The target is a bacterial CSD domain-containing protein.

Target sequence: MTGTIKKPMEGKTFGFISPQGGEKDVFFHQSALVGVTLEELEEGDAVTFDITPGEEGGKGPSATNVARA

Starting minibinder: GEFKVIVKYINGINYLYIYRNGKLVKEEASIDISSIIRDGNKIIIVDVVVTDQDQLYIIIEDNGRFINQYVFDIKEYKEKGELFSVETEFEL

The two are predicted to dock like this:
């Protein structure tokens, strides 16, 4: 899947991706980044990613294998 | 341990209250809310964020290691001027 980085809040260890053609932002933790650090990413940077589905009990879906497009 | 998270949306401001085993451990007024909570000898980091898409995210880390995240849609509560609350036990 493709999308763009939604600016991470300063001092956070996570961010969001605005999926191309999607309605809602997708959460990612910096540990899901491949070949790039969270500090190197800027708002609007194009990325590729996979979605890991959520689990029972309110655990939300998250992006994995997040790399620059 | 057990956490209770309450979000009150009053006059365009999210007010966040976090309880740990019935004791208030965090109180903030912000759209971008975070807190750090400790449980005994463990470090539990709980970040709480309300997004511009009216989703409440609760992020659990242990010494910088990602554990879980939880998401709740709070749009309905905000539109009705209602109090959103959730009480759950967040696992490490």
């Amino acid at each position: 899947m493709t999308g763009t980085i939604k600016k991470p809040m300063e001092g956070k260890t996570f961010g969001f991706i605005s999926p191309q053609g999607g309605e809602k932002d997708v959460f990612f933790h910096q540990s899901a980044l491949v070949g790039v650090t969270l500090e190197e990413l800027e708002e609007g940077d194009a990325v590729t990613f996979d979605i890991t589905p959520g689990e029972e009990g309110g655990k939300g879906p998250s992006a994995t294998n997040v790399a620059r497009a | 341990g057990e956490f209770k998270v309450i979000v009150k949306y009053i006059n365009g401001i999210n007010y966040l209250y976090i309880y740990r085993n019935g004791k208030l451990v965090k109180e903030e007024a912000s759209i971008d809310i975070s807190s750090i909570i400790r449980d005994g000898n463990k470090i539990i980091i709980v970040d709480v964020v309300v997004t511009d898409q009216d989703q409440l995210y609760i992020i659990i880390e242990d010494n910088g290691r990602f554990i879980n995240q939880y998401v709740f849609d709070i749009k309905e509560y905000k539109e009705k001027g209602e109090l959103f609350s959730v009480e759950t036990e967040f696992e490490l």

None of these binders has been made or assayed, and every structure and binding effect described here is a computational prediction.

## Candidate 1: positions 61 and 69

Aspartate in place of Glu61 and phenylalanine in place of Gln69 give much weaker predicted binding than the template, meaning the best design so far (here the starting binder). No reliable bound structure emerges. In the template, Glu61 hydrogen-bonds to target Thr13 and His29, and Gln69 to the backbone of target Gly60 and Pro61. Aspartate is shorter and phenylalanine lacks a polar group, so either edit could be responsible. Neither is kept.

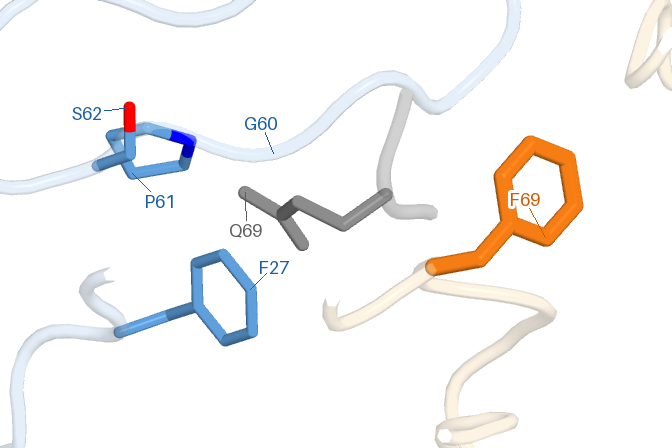
Phenylalanine in place of Gln69, overlaid on the earlier pose near target Phe27, Gly60 and Pro61, with the old side chain gray, the new one orange and target residues blue. The close-ups each come from a single predicted structure, whose polar contacts are dashed; the description keeps to bonds found in a majority of the models.

## Candidate 2: positions 49 and 69

With phenylalanine in place of Val49 and asparagine in place of Gln69, the candidate far outperforms the template in silico. Valine touches only target Phe14, whereas the larger ring also reaches Phe16, plausibly burying more aromatic surface. Asn69 retains an amide, lies against target Phe27 and Gly60, and hydrogen-bonds to the Pro61 backbone. Binder Phe72 also meets target Gly58. The edits cannot be credited separately, and both enter the new template.

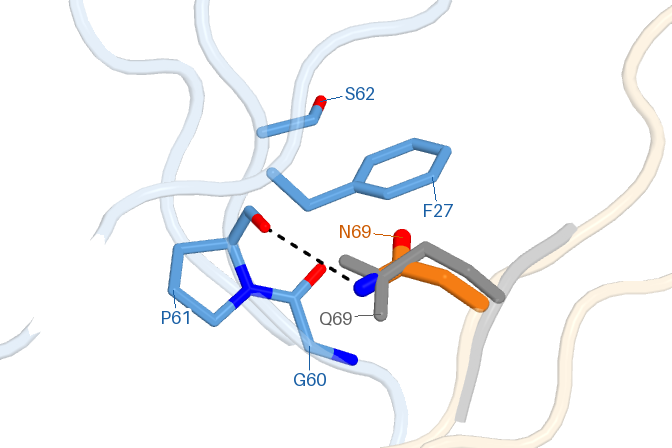
Asparagine in place of Gln69, with target Phe27, Gly60, Pro61 and Ser62.

## Candidate 3: positions 53 and 71

Histidine in place of Gln53 and tyrosine in place of Val71 cause a large predicted loss. The hydrogen bond from position 53 shifts from the backbone of target Asp25 to that of Glu23. Tyr71 rests on target Gly60 and Pro61 but loses valine's main-chain bond to Gly58, and binder Asn69 loses its bond to Pro61. The bulky ring may displace this target loop. The template stands.

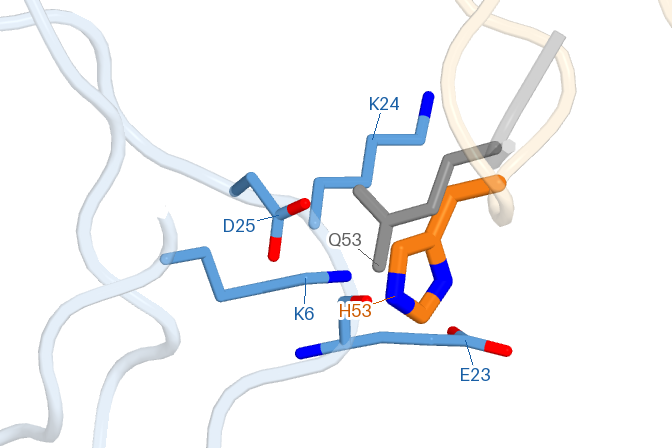
Histidine in place of Gln53, with target Lys6, Glu23, Lys24 and Asp25.

## Candidate 4: positions 47 and 61

Predicted binding is weaker with lysine in place of Asp47 and aspartate in place of Glu61, and both are dropped. Position 47 still touches target Phe14, but its salt bridge with target Lys12 becomes a pairing of two positive charges. Asp61 preserves the hydrogen bonds to target Thr13 and His29, making the charge reversal the likelier cause.

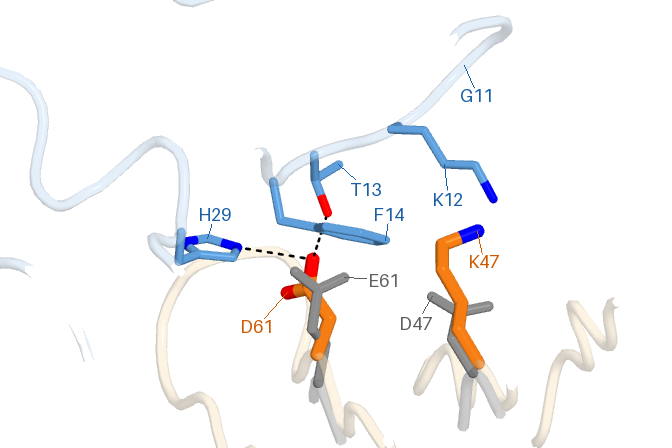
Lysine in place of Asp47 and aspartate in place of Glu61, with target Lys12, Thr13, Phe14 and His29.

## Candidate 5: positions 57 and 59

Carrying histidine in place of Tyr57 and valine in place of Ile59, this candidate underperforms heavily in silico and is discarded. Its placement on the target is uncertain. In the template, Tyr57 covers target Phe16 and Phe27, while Ile59 covers Phe14 and Phe27. Shrinking both probably leaves these rings poorly buried.

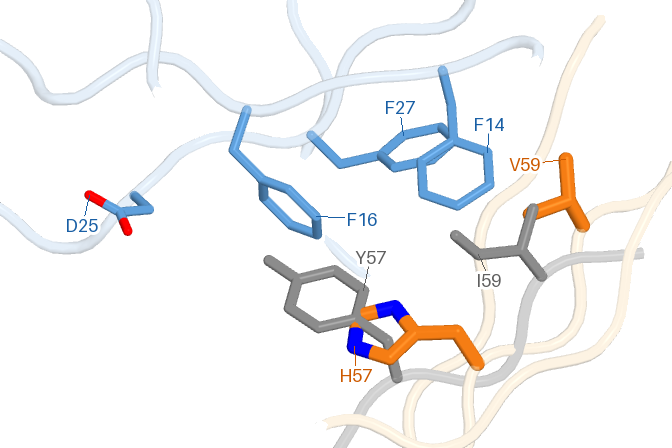
Histidine in place of Tyr57 and valine in place of Ile59, with target Phe14, Phe16 and Phe27.

## Candidate 6: positions 55 and 61

Tyrosine in place of Gln55 and histidine in place of Glu61 weaken predicted binding sharply. Tyr55 leans on target Lys24, which glutamine only grazes, and His61 maintains the bonds to target Thr13 and His29. However, Lys24 loses its contact with binder Gln53 and its salt bridge with binder Asp73. That rearrangement, or the loss of negative charge at 61, may outweigh the added packing. The template is unchanged.

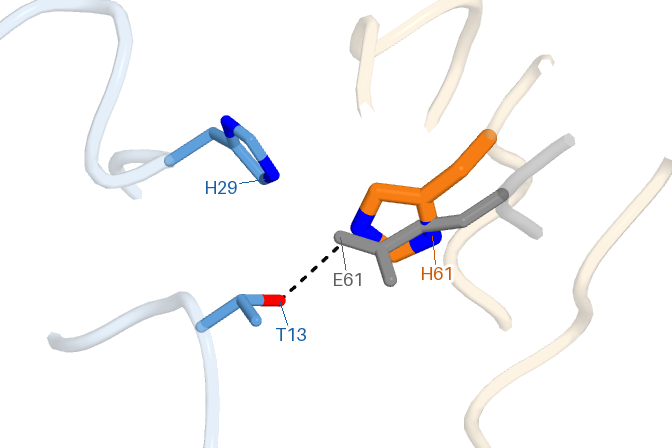
Histidine in place of Glu61, with target Thr13 and His29.

## Candidate 7: positions 49 and 69

A large predicted loss follows from leucine in place of Phe49 and serine in place of Asn69. Leucine still reaches target Phe14 and Phe16, though without a ring to set against theirs. Serine keeps the main-chain bond to target Gly60 but gives up the packing there and the hydrogen bond to the Pro61 backbone, perhaps because it is too short. Phe49 and Asn69 remain.

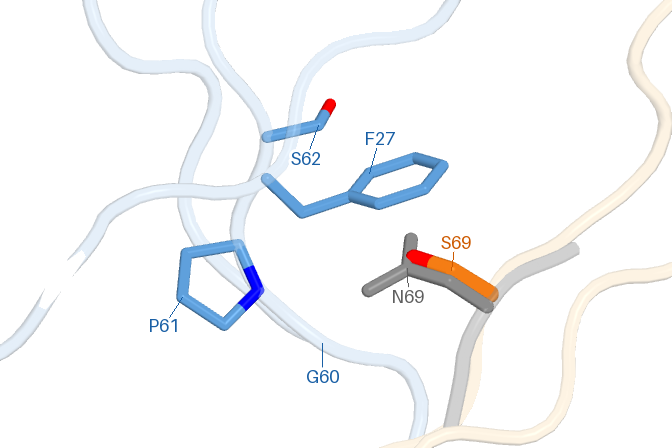
Serine in place of Asn69, with target Phe27, Gly60, Pro61 and Ser62.

## Candidate 8: positions 42 and 55

With histidine in place of Lys42 and arginine in place of Gln55, predicted binding is stronger. Position 42 has no lasting target contact in either form. Where glutamine only brushes the target, arginine lies along Lys24 and hydrogen-bonds to the Asp25 backbone. Its long, donor-rich side chain probably explains the gain, although it is not assessed alone. The gain comes despite binder Val71 and Phe72 losing target Gly58, and binder Asp73 losing Lys24. This candidate becomes the template.

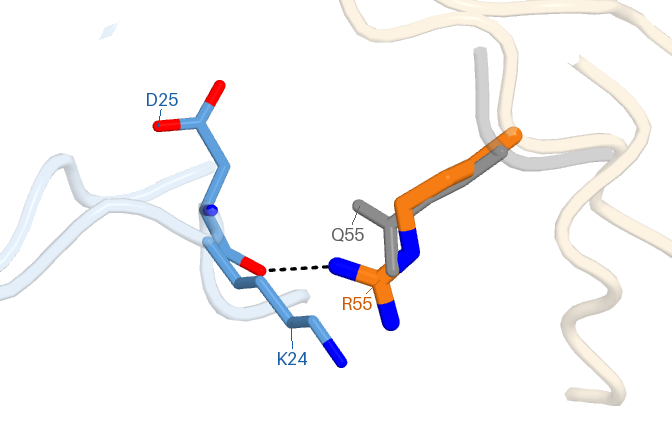
Arginine in place of Gln55, with target Lys24 and Asp25.

## Candidate 9: positions 37 and 39

Valine in place of Ile37 and isoleucine in place of Asp39 make the candidate underperform by a wide margin in silico, so it is set aside. Neither position steadily touches the target before or after, and the contacts do not explain the result.

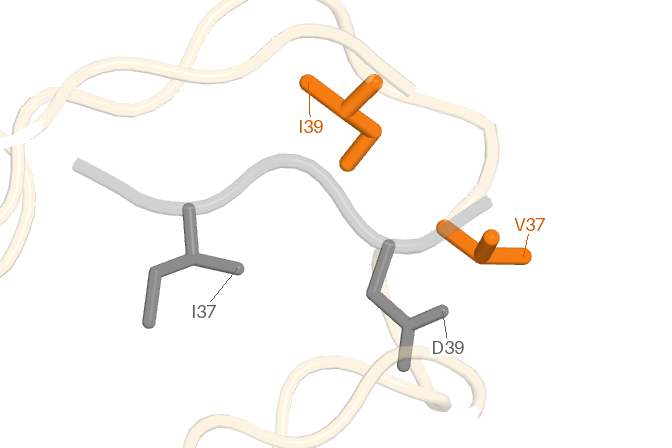
Valine in place of Ile37 and isoleucine in place of Asp39, with the old binder overlaid on the new pose and no target residue nearby.

## Candidate 10: positions 23 and 34

Arginine in place of Lys23 and glutamate in place of Ser34 leave predicted binding essentially unchanged. Position 23 makes no steady target contact. Glu34 turns serine's hydrogen bond with target Lys12 into a salt bridge, which may add little because binder Asp32 and Asp47 already pair with that lysine. The template is retained.

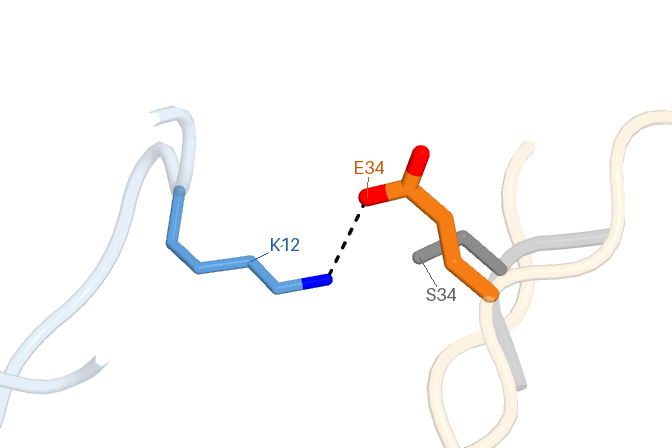
Glutamate in place of Ser34, with target Lys12.

## Candidate 11: positions 35 and 74

Predicted binding is far weaker with alanine in place of Ser35 and valine in place of Ile74. Neither site engages the target in either form, and the one new contact, a salt bridge from binder Glu82 to target Lys12, does not account for a loss. Neither edit is carried forward.

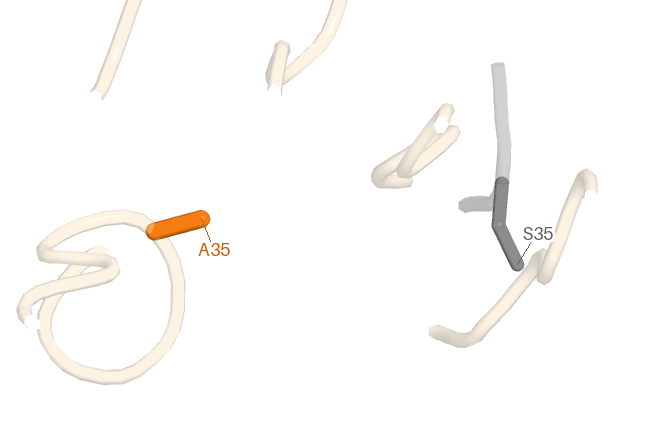
Alanine in place of Ser35, with the old binder overlaid on the new pose and no target residue nearby.

## Candidate 12: positions 29 and 34

Valine in place of Ala29 and glutamate in place of Ser34 bring a steep predicted loss and are rejected. This time Glu34 fails to engage target Lys12, and binder Asn69 loses its bond to the target Pro61 backbone. Since glutamate is tolerated in candidate 10, the bulkier Val29 may be disturbing the binder's shape, although it makes no steady target contact itself.

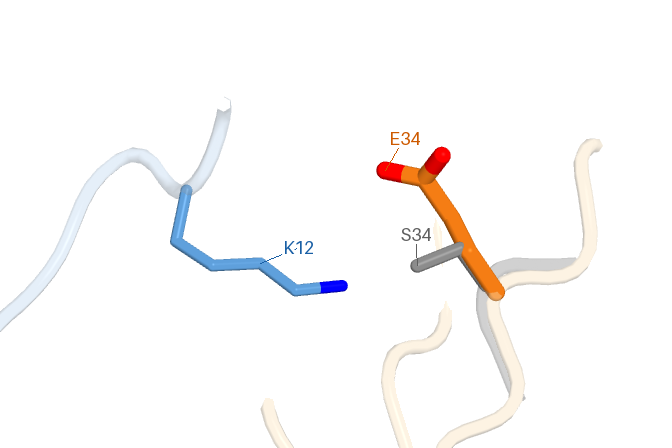
Glutamate in place of Ser34, with target Lys12.

## Candidate 13: positions 55 and 68

Given glutamate in place of Arg55 and histidine in place of Asn68, the candidate greatly underperforms in silico. His68 rests on target Lys59 as asparagine does. Glu55 forms a salt bridge with target Lys24 but forfeits arginine's bond to the Asp25 backbone, and binder Asn69 loses its bond to target Pro61. An acid may be poorly suited beside target Asp25. The template stays.

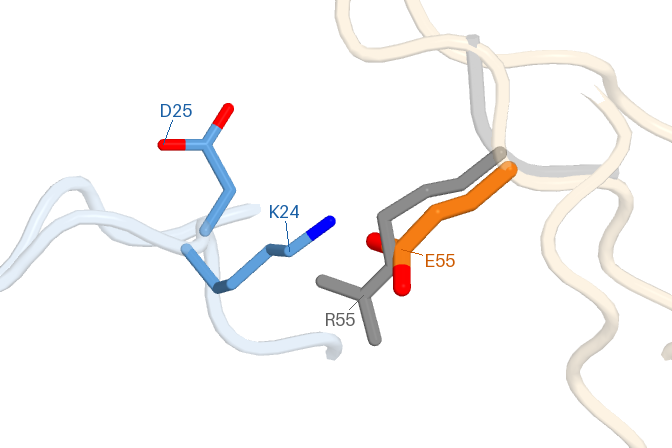
Glutamate in place of Arg55, with target Lys24 and Asp25.

## Candidate 14: positions 35 and 37

Alanine in place of Ser35 and valine in place of Ile37 perform on a par with the template in silico and are not adopted. Neither position has a steady target contact. Their tolerance here suggests that the losses in candidates 9 and 11 stem from the accompanying edits at 39 and 74, possibly through the binder's fold.

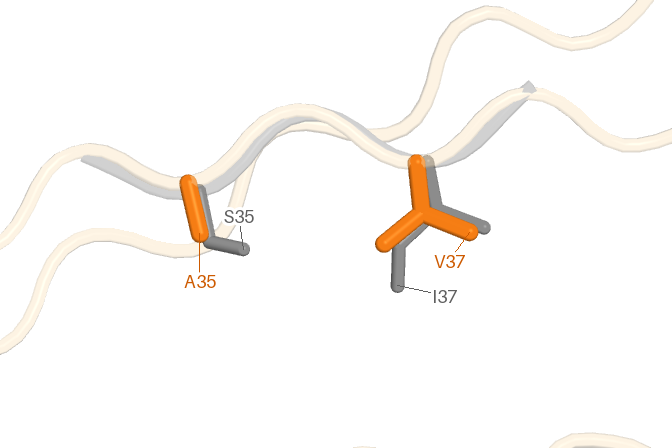
Alanine in place of Ser35 and valine in place of Ile37, with no target residue nearby.

## Candidate 15: positions 30 and 32

There is no appreciable predicted change with glycine in place of Ser30 and proline in place of Asp32. Position 30 stays clear of the target. In its loop, Pro32 exchanges a salt bridge with target Lys12 for nonpolar contact with Met9. Binder Val71 regains its main-chain bond to target Gly58, while binder Tyr57 loses target Phe27. These exchanges apparently balance, and the template is kept.

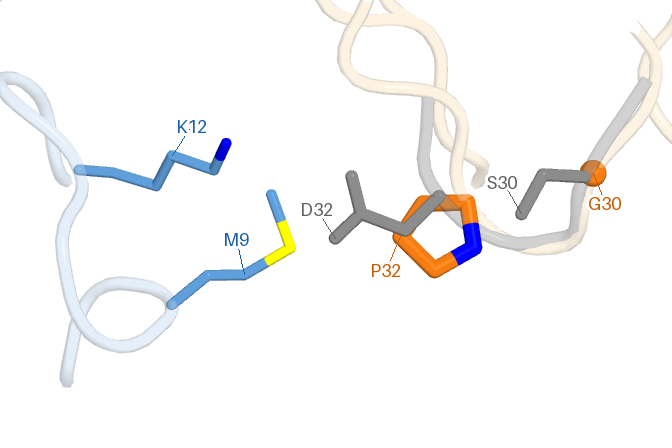
Glycine in place of Ser30 and proline in place of Asp32, with target Met9 and Lys12.

## Candidate 16: positions 55 and 66

Aspartate in place of Arg55 and tryptophan in place of Phe66 give much weaker predicted binding, and neither is kept. Tryptophan extends the contact with target Phe27 and His29 to Lys59 and Ser62, but binder Glu61 no longer rests against His29. Like glutamate, Asp55 pairs with target Lys24 and lacks the bond to the Asp25 backbone. The extra contacts apparently cannot make up for those lost.

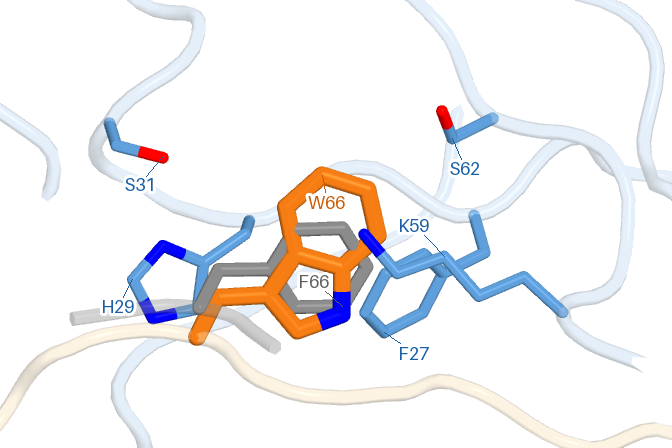
Tryptophan in place of Phe66, with target Phe27, His29, Lys59 and Ser62.

## Candidate 17: positions 55 and 57

Tryptophan in place of Arg55 and isoleucine in place of Tyr57 produce a large predicted loss and are discarded. Trp55 lies against target Lys24 and Asp25 without arginine's hydrogen bond, and binder Gln53 loses its bond to the target Glu23 backbone. Ile57 touches target Phe16 but not Phe27, suggesting that tyrosine's ring is better at spanning the two.

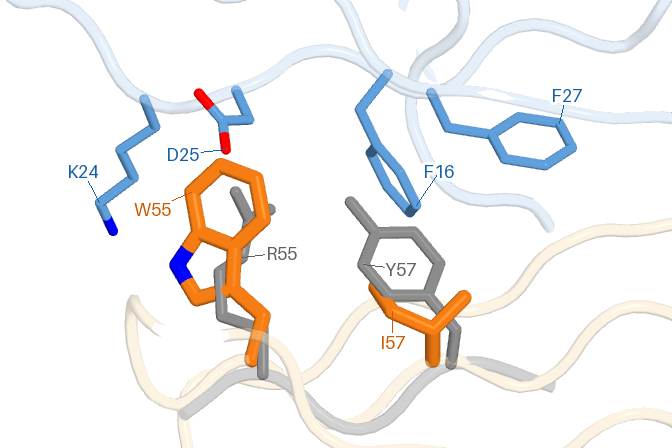
Tryptophan in place of Arg55 and isoleucine in place of Tyr57, with target Phe16, Lys24, Asp25 and Phe27.

## Candidate 18: positions 53 and 68

With histidine in place of Gln53 and tryptophan in place of Asn68, the candidate underperforms severely in silico. Glutamine hydrogen-bonds to the backbone of target Glu23 and Asp25, whereas histidine merely skims Lys6 and Asp25. Trp68 adds no partner beyond target Lys59. As in candidate 3, the ring at 53 seems a poor substitute for a flexible amide. The template holds.

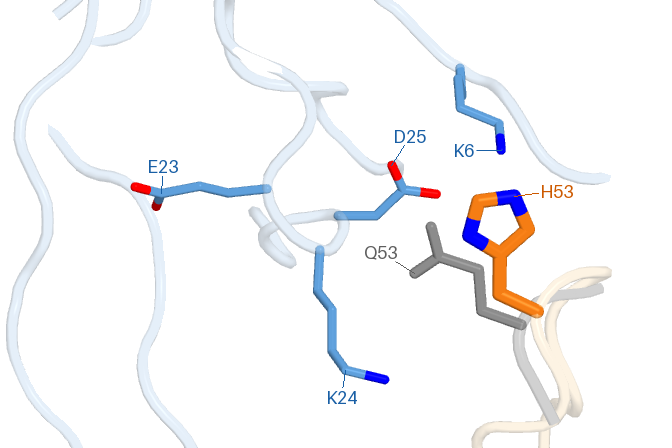
Histidine in place of Gln53, with target Lys6, Glu23, Lys24 and Asp25.

## Candidate 19: positions 51 and 66

Predicted binding is much weaker with leucine in place of Thr51 and serine in place of Phe66, and no dependable complex is obtained. In the template, Thr51 sits against target Phe16, and Phe66 against Phe27 and His29. Leucine may crowd the first site, while serine probably leaves the second uncovered. Both are dropped.

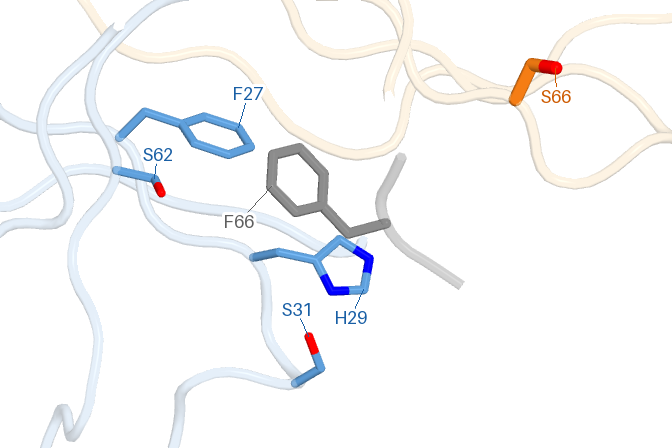
Serine in place of Phe66, overlaid on the earlier pose near target Phe27 and His29.

## The final design and the target's preferences

Candidate 8 is the best design overall, with a confidently modelled interface and much stronger predicted binding than the starting binder. It carries His42, Phe49, Arg55 and Asn69.

Final sequence: GEFKVIVKYINGINYLYIYRNGKLVKEEASIDISSIIRDGNHIIIVDVFVTDQDRLYIIIEDNGRFINNYVFDIKEYKEKGELFSVETEFEL

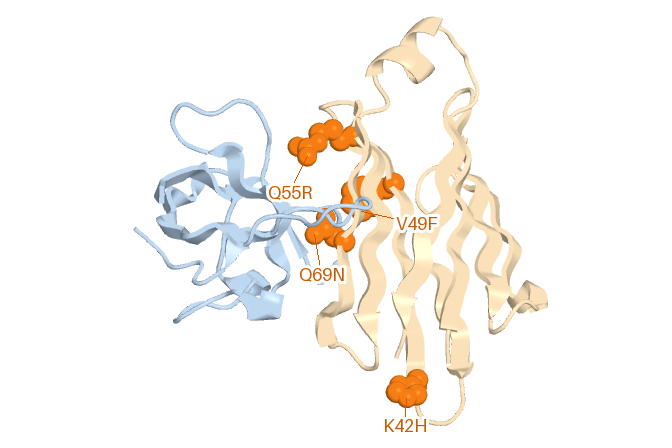
The final complex, with the target pale blue, the binder pale orange and side chains that differ from the start as orange spheres.

The predictions favor a binder sheet that covers target Phe14, Phe16 and Phe27, using aromatic rings at binder positions 49, 57 and 66, supported by Ile59 and the compact Thr51. Around this patch they favor hydrogen bonds to the target's backbone, from amides at 53 and 69 and arginine at 55. Binder Glu61 suits target Thr13 and His29, while binder Asp47 and Asp52 complement target Lys12 and Lys6. Binder positions 32 and 34 appear more tolerant.

Because the edits come in pairs, individual preferences remain inferences. The predictions argue against smaller side chains over the aromatic patch, positive charge at 47, histidine at 53, acids or aromatic rings at 55, and added bulk at 68, 69 or 71. They also favor leaving binder Ala29, Asp39 and Ile74 alone, even though none steadily touches the target.